Designing a nanobody against putidaredoxin

The starting design is a nanobody of 121 residues that sits against putidaredoxin, a bacterial iron-sulfur protein that carries electrons. A structure prediction model produced every structure and binding outcome described here, so none is a measurement.

Target sequence: MPSAVFELPDGAELVLDVPDDWSLMEAARRDGLEGIVAECGGGAICGTCHVQVDAAWFGRLDPPGMAEQALLEVVPERCPTSRLSCQVIMTPELDGIRLRVPSAQLEM

Starting binder sequence: QVQLVETGGGSVQAGDSLTLSCAASERIDDFTVLGWYRQVPGKEREPVAALVTFLGKPNYADSVEGRFTISRDNAKNTMYLRMSSLKPEDTAVYYCAATRFDRRGRFVDYWGQGTQVTVSS

Residues are numbered sequentially along each chain, without an antibody numbering scheme. The binder's CDR1 and CDR2 loops, through V33, V52, F54, L55 and K57, cover a mostly nonpolar helical surface made of target A67, A70, L71 and V74, while framework Y37 and P47 and CDR2 residue A50 meet target M66. In CDR3, F101 rests on target C40 and C46, R104 and R106 form salt bridges with target E26, and F107 lies against target A67, E68, L71 and Q87. Each trial makes replacements in the incumbent, the best design so far.

Trial 1. Is F101L in the binder's CDR3 worth making?

Prediction: Probably, yes. A gain in binding is predicted. Leucine keeps the contacts phenylalanine made with target C40 and C46. Binder F107 now also reaches target C46 and L84, and binder L55 reaches target L106, although binder P47 and A50 leave target M66. A smaller side chain may let its neighbours settle closer against this cysteine-bearing loop. F101L joins the incumbent.

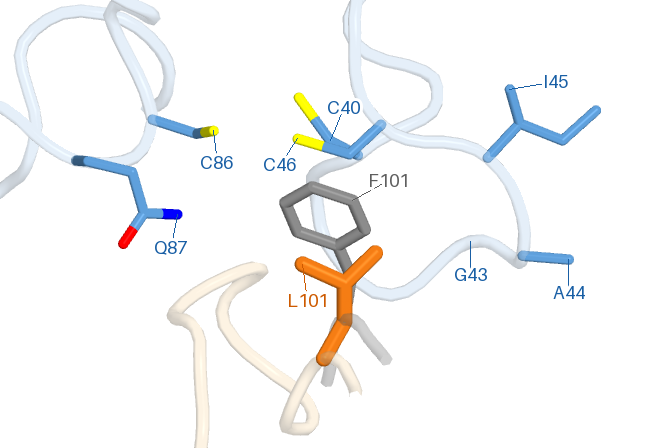
F101L beside target C40, C46 and Q87, with the old side chain gray, the new one orange and target residues blue, as in every close-up. Here and below, any dashes link polar atoms that lie close in one sampled model; the text follows the consensus of the predictions, so the two can differ.

Trial 2. Relative to the incumbent, is R104W+R106N predicted to be a tighter or a looser binder?

Prediction: Far looser. In the incumbent, both CDR3 arginines form salt bridges with target D21 and E26 and hydrogen bond to the backbone of D21. The variant cannot be placed reliably on the target, so its contacts are unknown. Removing both positive charges from an acidic patch is a plausible cause. The incumbent stays.

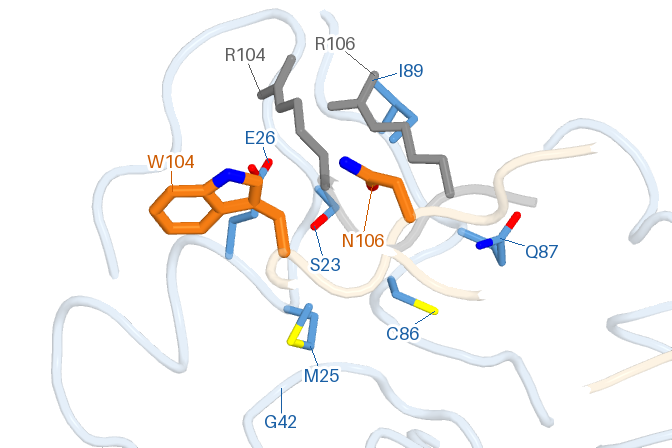
R104W+R106N near target S23, E26, Q87 and I89.

Trial 3. Would one anticipate R104M+R106K to bind less well than the incumbent?

Prediction: Yes, much weaker binding is anticipated. Binder M104 finds no lasting contact and K106 only grazes target Q87. The salt bridges are gone, as is a backbone hydrogen bond from binder F107 to target Q87. Lysine keeps a positive charge, but in this pairing it does not stand in for arginine, whose broad tip can donate several hydrogen bonds at once. Neither replacement is kept.

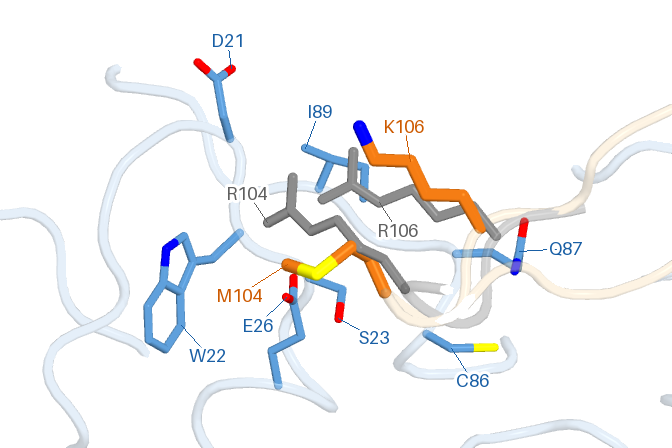
R104M+R106K near target D21, E26 and Q87.

Trial 4. Is G105I+F107Y, also in CDR3, expected to raise affinity?

Prediction: No, it is expected to reduce affinity sharply. Both binder positions keep their backbone hydrogen bonds to target Q87, and isoleucine even adds contacts with target M25, C40 and C86. Tyrosine, however, loses phenylalanine's contacts with target C46 and L84. Bulk at the glycine may strain the loop, or the added hydroxyl may fit poorly, and this trial cannot separate the two. Both are dropped.

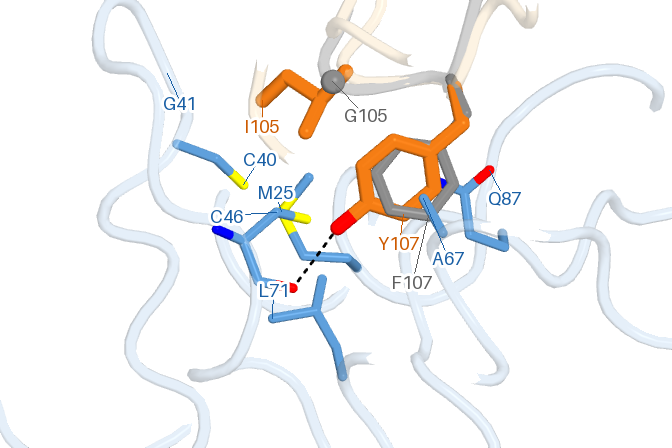
G105I+F107Y among target M25, C40, C46, L71 and Q87.

Trial 5. Is L101H worth making in the binder?

Prediction: Not for binding, where little change is expected. Histidine rests on target C40 and C46 just as leucine does. The site appears to accept a small polar ring, though nothing suggests it rewards the polarity. Leucine stays.

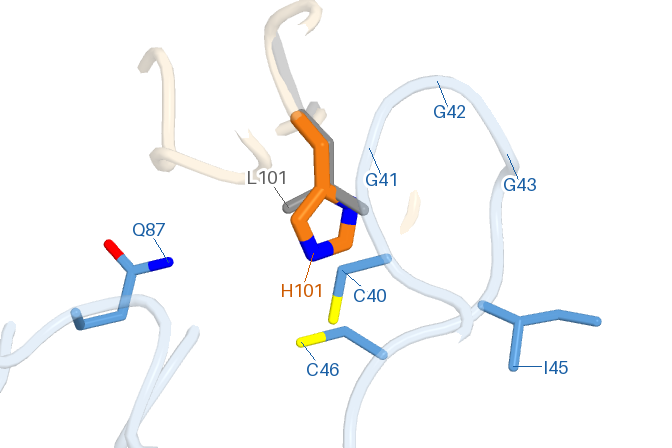
L101H beside target C40, I45 and C46.

Trial 6. Does V52L+A97S give a tighter or a looser modelled binder than the incumbent?

Prediction: Neither, as predicted affinity is about the same. In CDR2, leucine keeps valine's contacts with target A70 and L71 and extends to V74. In CDR3, serine gives up alanine's contact with target M66. Among other shifts, binder P47 regains target M66 and binder L55 loses target L106. Small gains and losses may cancel, and the incumbent is unchanged.

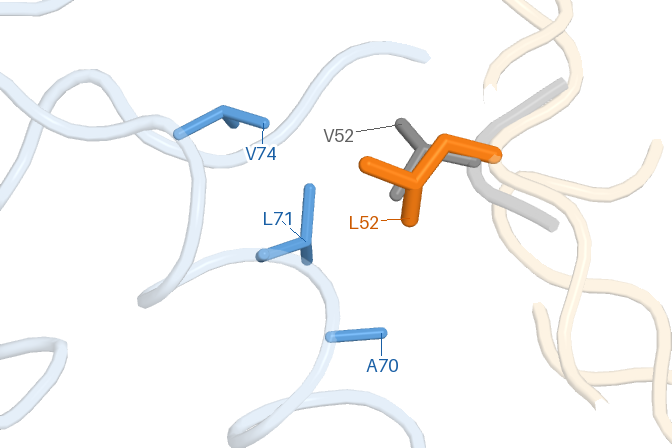
V52L against target A70, L71 and V74.

Trial 7. Would one anticipate weaker binding from T99I in the binder's CDR3?

Prediction: Yes, weaker binding is anticipated. Isoleucine touches target A67 as threonine does, but binder F107 loses target L84. The larger side chain gains no new partner and may nudge CDR3 out of its seat. The replacement is discarded.

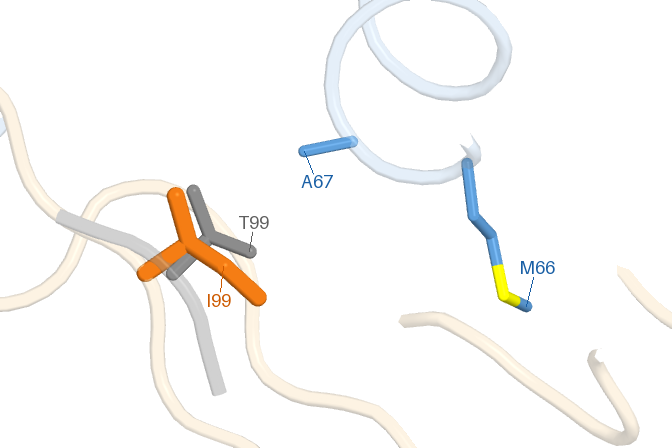
T99I beside target M66 and A67.

Trial 8. Is R104P a gain-of-affinity replacement in the model?

Prediction: No, modelled affinity falls steeply. Arginine's salt bridges with target D21 and E26 and its hydrogen bond to the D21 backbone disappear, and proline makes no stable contact. Farther away, binder V33 loses target L71 and binder F107 loses target L84. Proline restricts the backbone as well as removing the charge, so it may disturb the whole loop. Arginine stays.

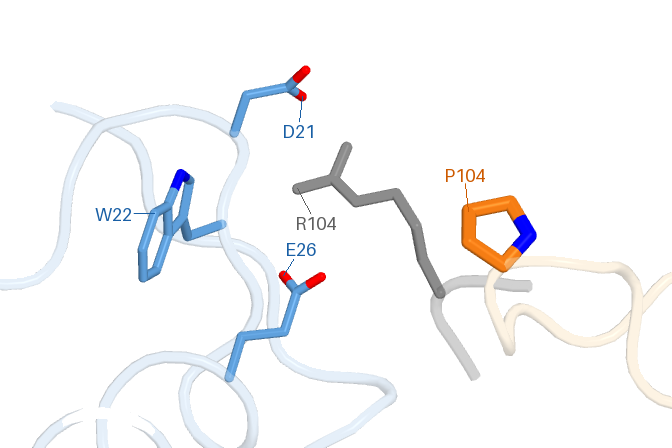
R104P near target D21, W22 and E26.

Trial 9. Is the pair G35Y+V52I worth making?

Prediction: Probably, yes. Binding is predicted to improve. Glycine in CDR1 had no consistent contact, whereas tyrosine lies against target M66 and hydrogen bonds to the backbone of target A67. Isoleucine in CDR2 keeps target L71 and trades A70 for V74, while binder V33 loses target L71. Filling unused space with a ring that can also hydrogen bond is an appealing explanation, but neither replacement is tested alone. Both join the incumbent.

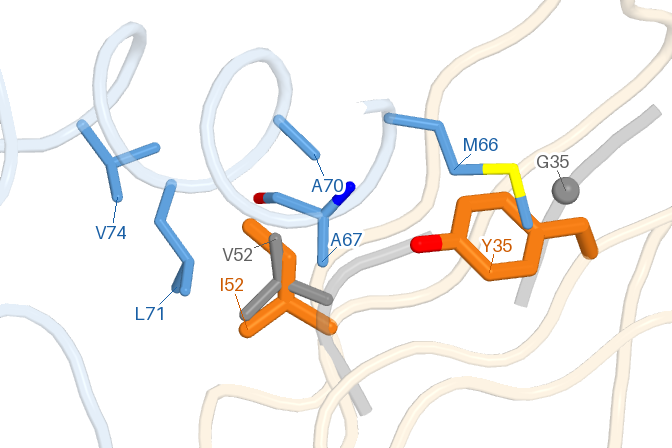
G35Y+V52I along target M66, A67, A70, L71 and V74.

Trial 10. Relative to this incumbent, is L101F predicted to bind more tightly or more loosely?

Prediction: Much more loosely. Binder L101 now touches only target C46, while phenylalanine touches A44, I45 and C46. The broader contact brings no predicted benefit, perhaps because the large ring crowds the target loop. This agrees with trial 1, and leucine is retained.

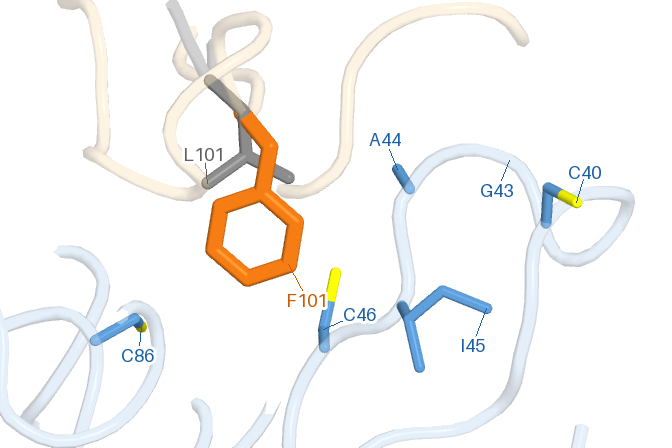
L101F beside target A44, I45 and C46.

Trial 11. Would one anticipate the binder's F107L variant to bind less well?

Prediction: Yes, a loss of binding is anticipated. Leucine keeps target A67, E68 and Q87, including the backbone hydrogen bond, but no longer reaches C46, L71 or L84. Binder T32, Y35 and L101 pick up contacts, apparently without making up the difference. This pocket seems to need the reach of the aromatic ring, so phenylalanine stays.

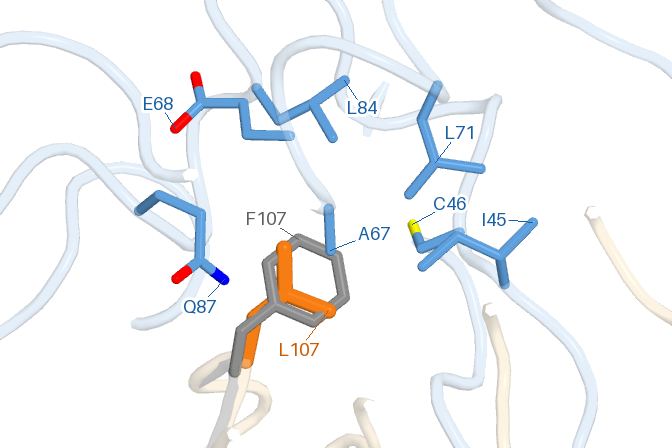
F107L among target C46, A67, L71, L84 and Q87.

Trial 12. Is L101V expected to increase the binder's affinity?

Prediction: No, computed affinity is essentially unchanged. Valine only brushes target G43 and C46, where leucine rested against C46. With leucine, histidine and valine all tolerated, avoiding excess bulk seems to matter more here than close packing. The incumbent keeps leucine.

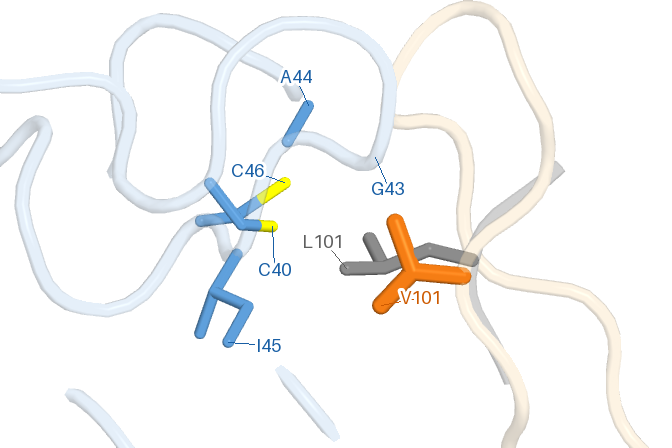
L101V near target G43 and C46.

Trial 13. Is Y35R worth making in the binder's CDR1?

Prediction: Probably not, since binding is predicted to fall a long way. Arginine still touches target M66 but lacks tyrosine's hydrogen bond to the A67 backbone. Binder D109 and W111 also lose target M66, although binder V33 regains target L71. A flexible, charged side chain probably suits this nonpolar spot poorly. Tyrosine is kept.

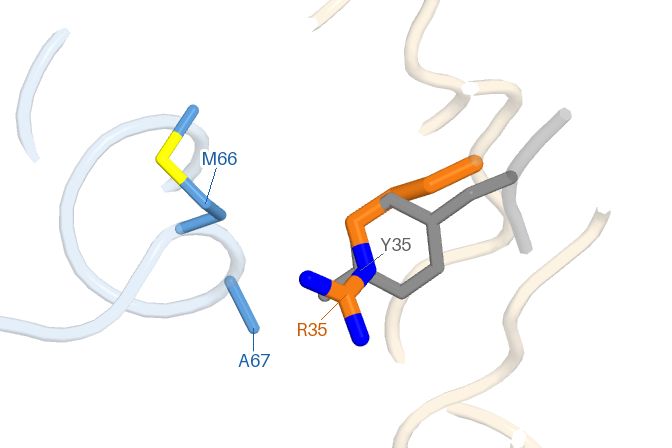
Y35R beside target M66 and A67.

Trial 14. Is R103P+F107L a tighter or a looser binder in the model?

Prediction: Looser. Binder R103 only skimmed target G41, and proline holds no contact. Leucine at binder position 107 again loses target C46, L71 and L84. The outcome resembles that of F107L alone, suggesting that the lost ring accounts for most of it. Neither replacement is carried forward.

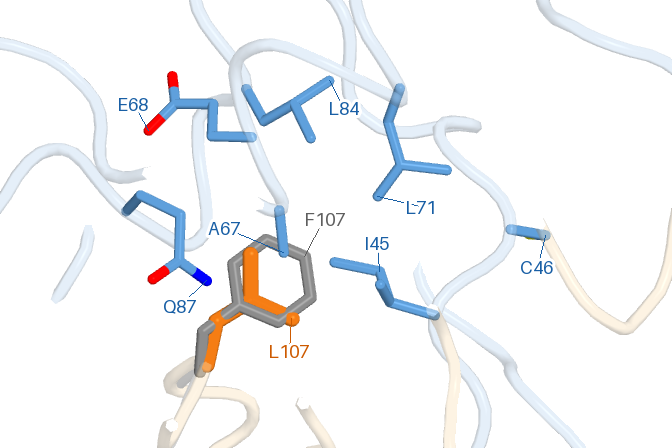
F107L among target C46, E68, L71 and L84.

Trial 15. Would one anticipate L55S+R106Y to bind less well than the incumbent?

Prediction: Yes, far weaker binding is anticipated. In the incumbent, binder L55 in CDR2 touches target L106. Binder R106 pairs with target E26, hydrogen bonds to the D21 backbone and lies against I89. The variant has no dependable modelled position, so new contacts cannot be read. Losing a nonpolar contact and a charged anchor may both matter, and both replacements are dropped.

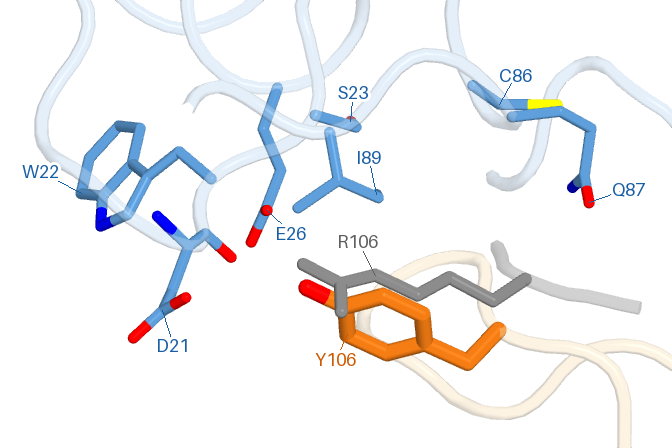
R106Y near target D21, E26 and I89.

Trial 16. Is R104W on its own predicted to improve affinity?

Prediction: No, it is predicted to lower affinity. Tryptophan makes only glancing contact with target E26, in place of arginine's salt bridges with D21 and E26 and its hydrogen bond to the D21 backbone. The setback is milder than in trial 2, which hints that binder R106 helps hold the acidic patch, though the incumbents differ. Arginine remains.

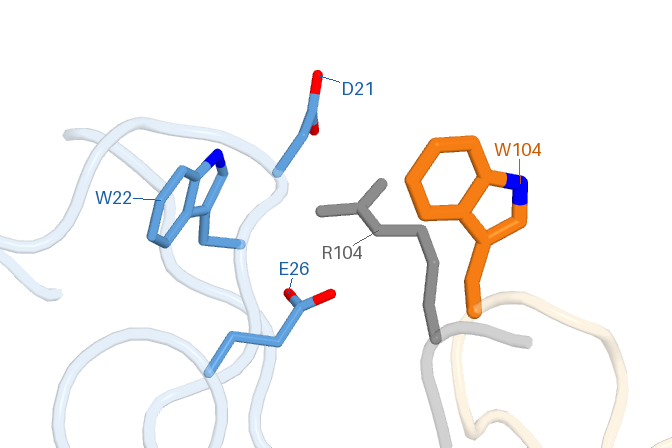
R104W near target D21, W22 and E26.

Trial 17. Is T99S+R103K worth making in the binder's CDR3?

Prediction: Probably, yes. Stronger binding is predicted. Serine only brushes target M66 and A67, where threonine rested on A67, and lysine loses arginine's faint touch on target G41. Binder V33 gains target A70, and binder F107 loses target E68. These contacts do not explain the gain. A preference for small size at position 99 would fit trial 7, but neither replacement is isolated. Both join the incumbent.

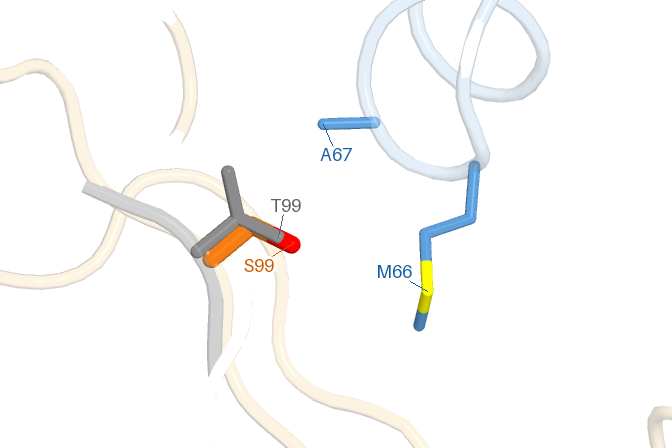
T99S beside target M66 and A67.

The best design overall carries G35Y+V52I+T99S+F101L+R103K. It is predicted to bind far better than the start, and its interface is modelled with confidence.

Final binder sequence: QVQLVETGGGSVQAGDSLTLSCAASERIDDFTVLYWYRQVPGKEREPVAALITFLGKPNYADSVEGRFTISRDNAKNTMYLRMSSLKPEDTAVYYCAASRLDKRGRFVDYWGQGTQVTVSS

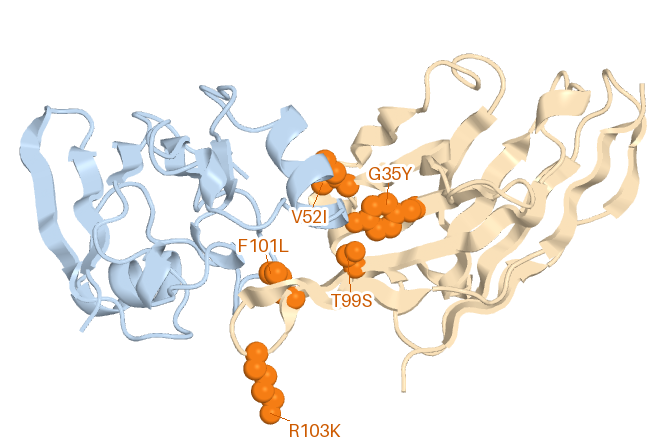
The whole final complex, with the target pale blue, the binder pale orange and the side chains that differ from the start shown as orange spheres.

The predictions favor a binder that holds both the acidic patch and the nonpolar surface of this target. For target D21 and E26, they favor arginines at binder positions 104 and 106, though 106 is only ever changed alongside another residue. They favor phenylalanine at binder position 107, spanning target C46, A67 and L71, with G105 retained and both backbones hydrogen bonded to target Q87. Around target M66 and A67, they favor tyrosine at binder position 35, supported by Y37, D109 and W111. Nonpolar I52, F54 and L55 in the binder cover target L71, V74, L106 and M108. Modest side chains suit the remaining CDR3 sites, such as leucine at 101 and serine or threonine at 99.

The predictions disfavor removing either anchoring arginine, putting arginine at 35, shrinking 107 to leucine, combining G105I with F107Y, and adding bulk with isoleucine at 99 or phenylalanine at 101, even when a larger side chain touches more of the target.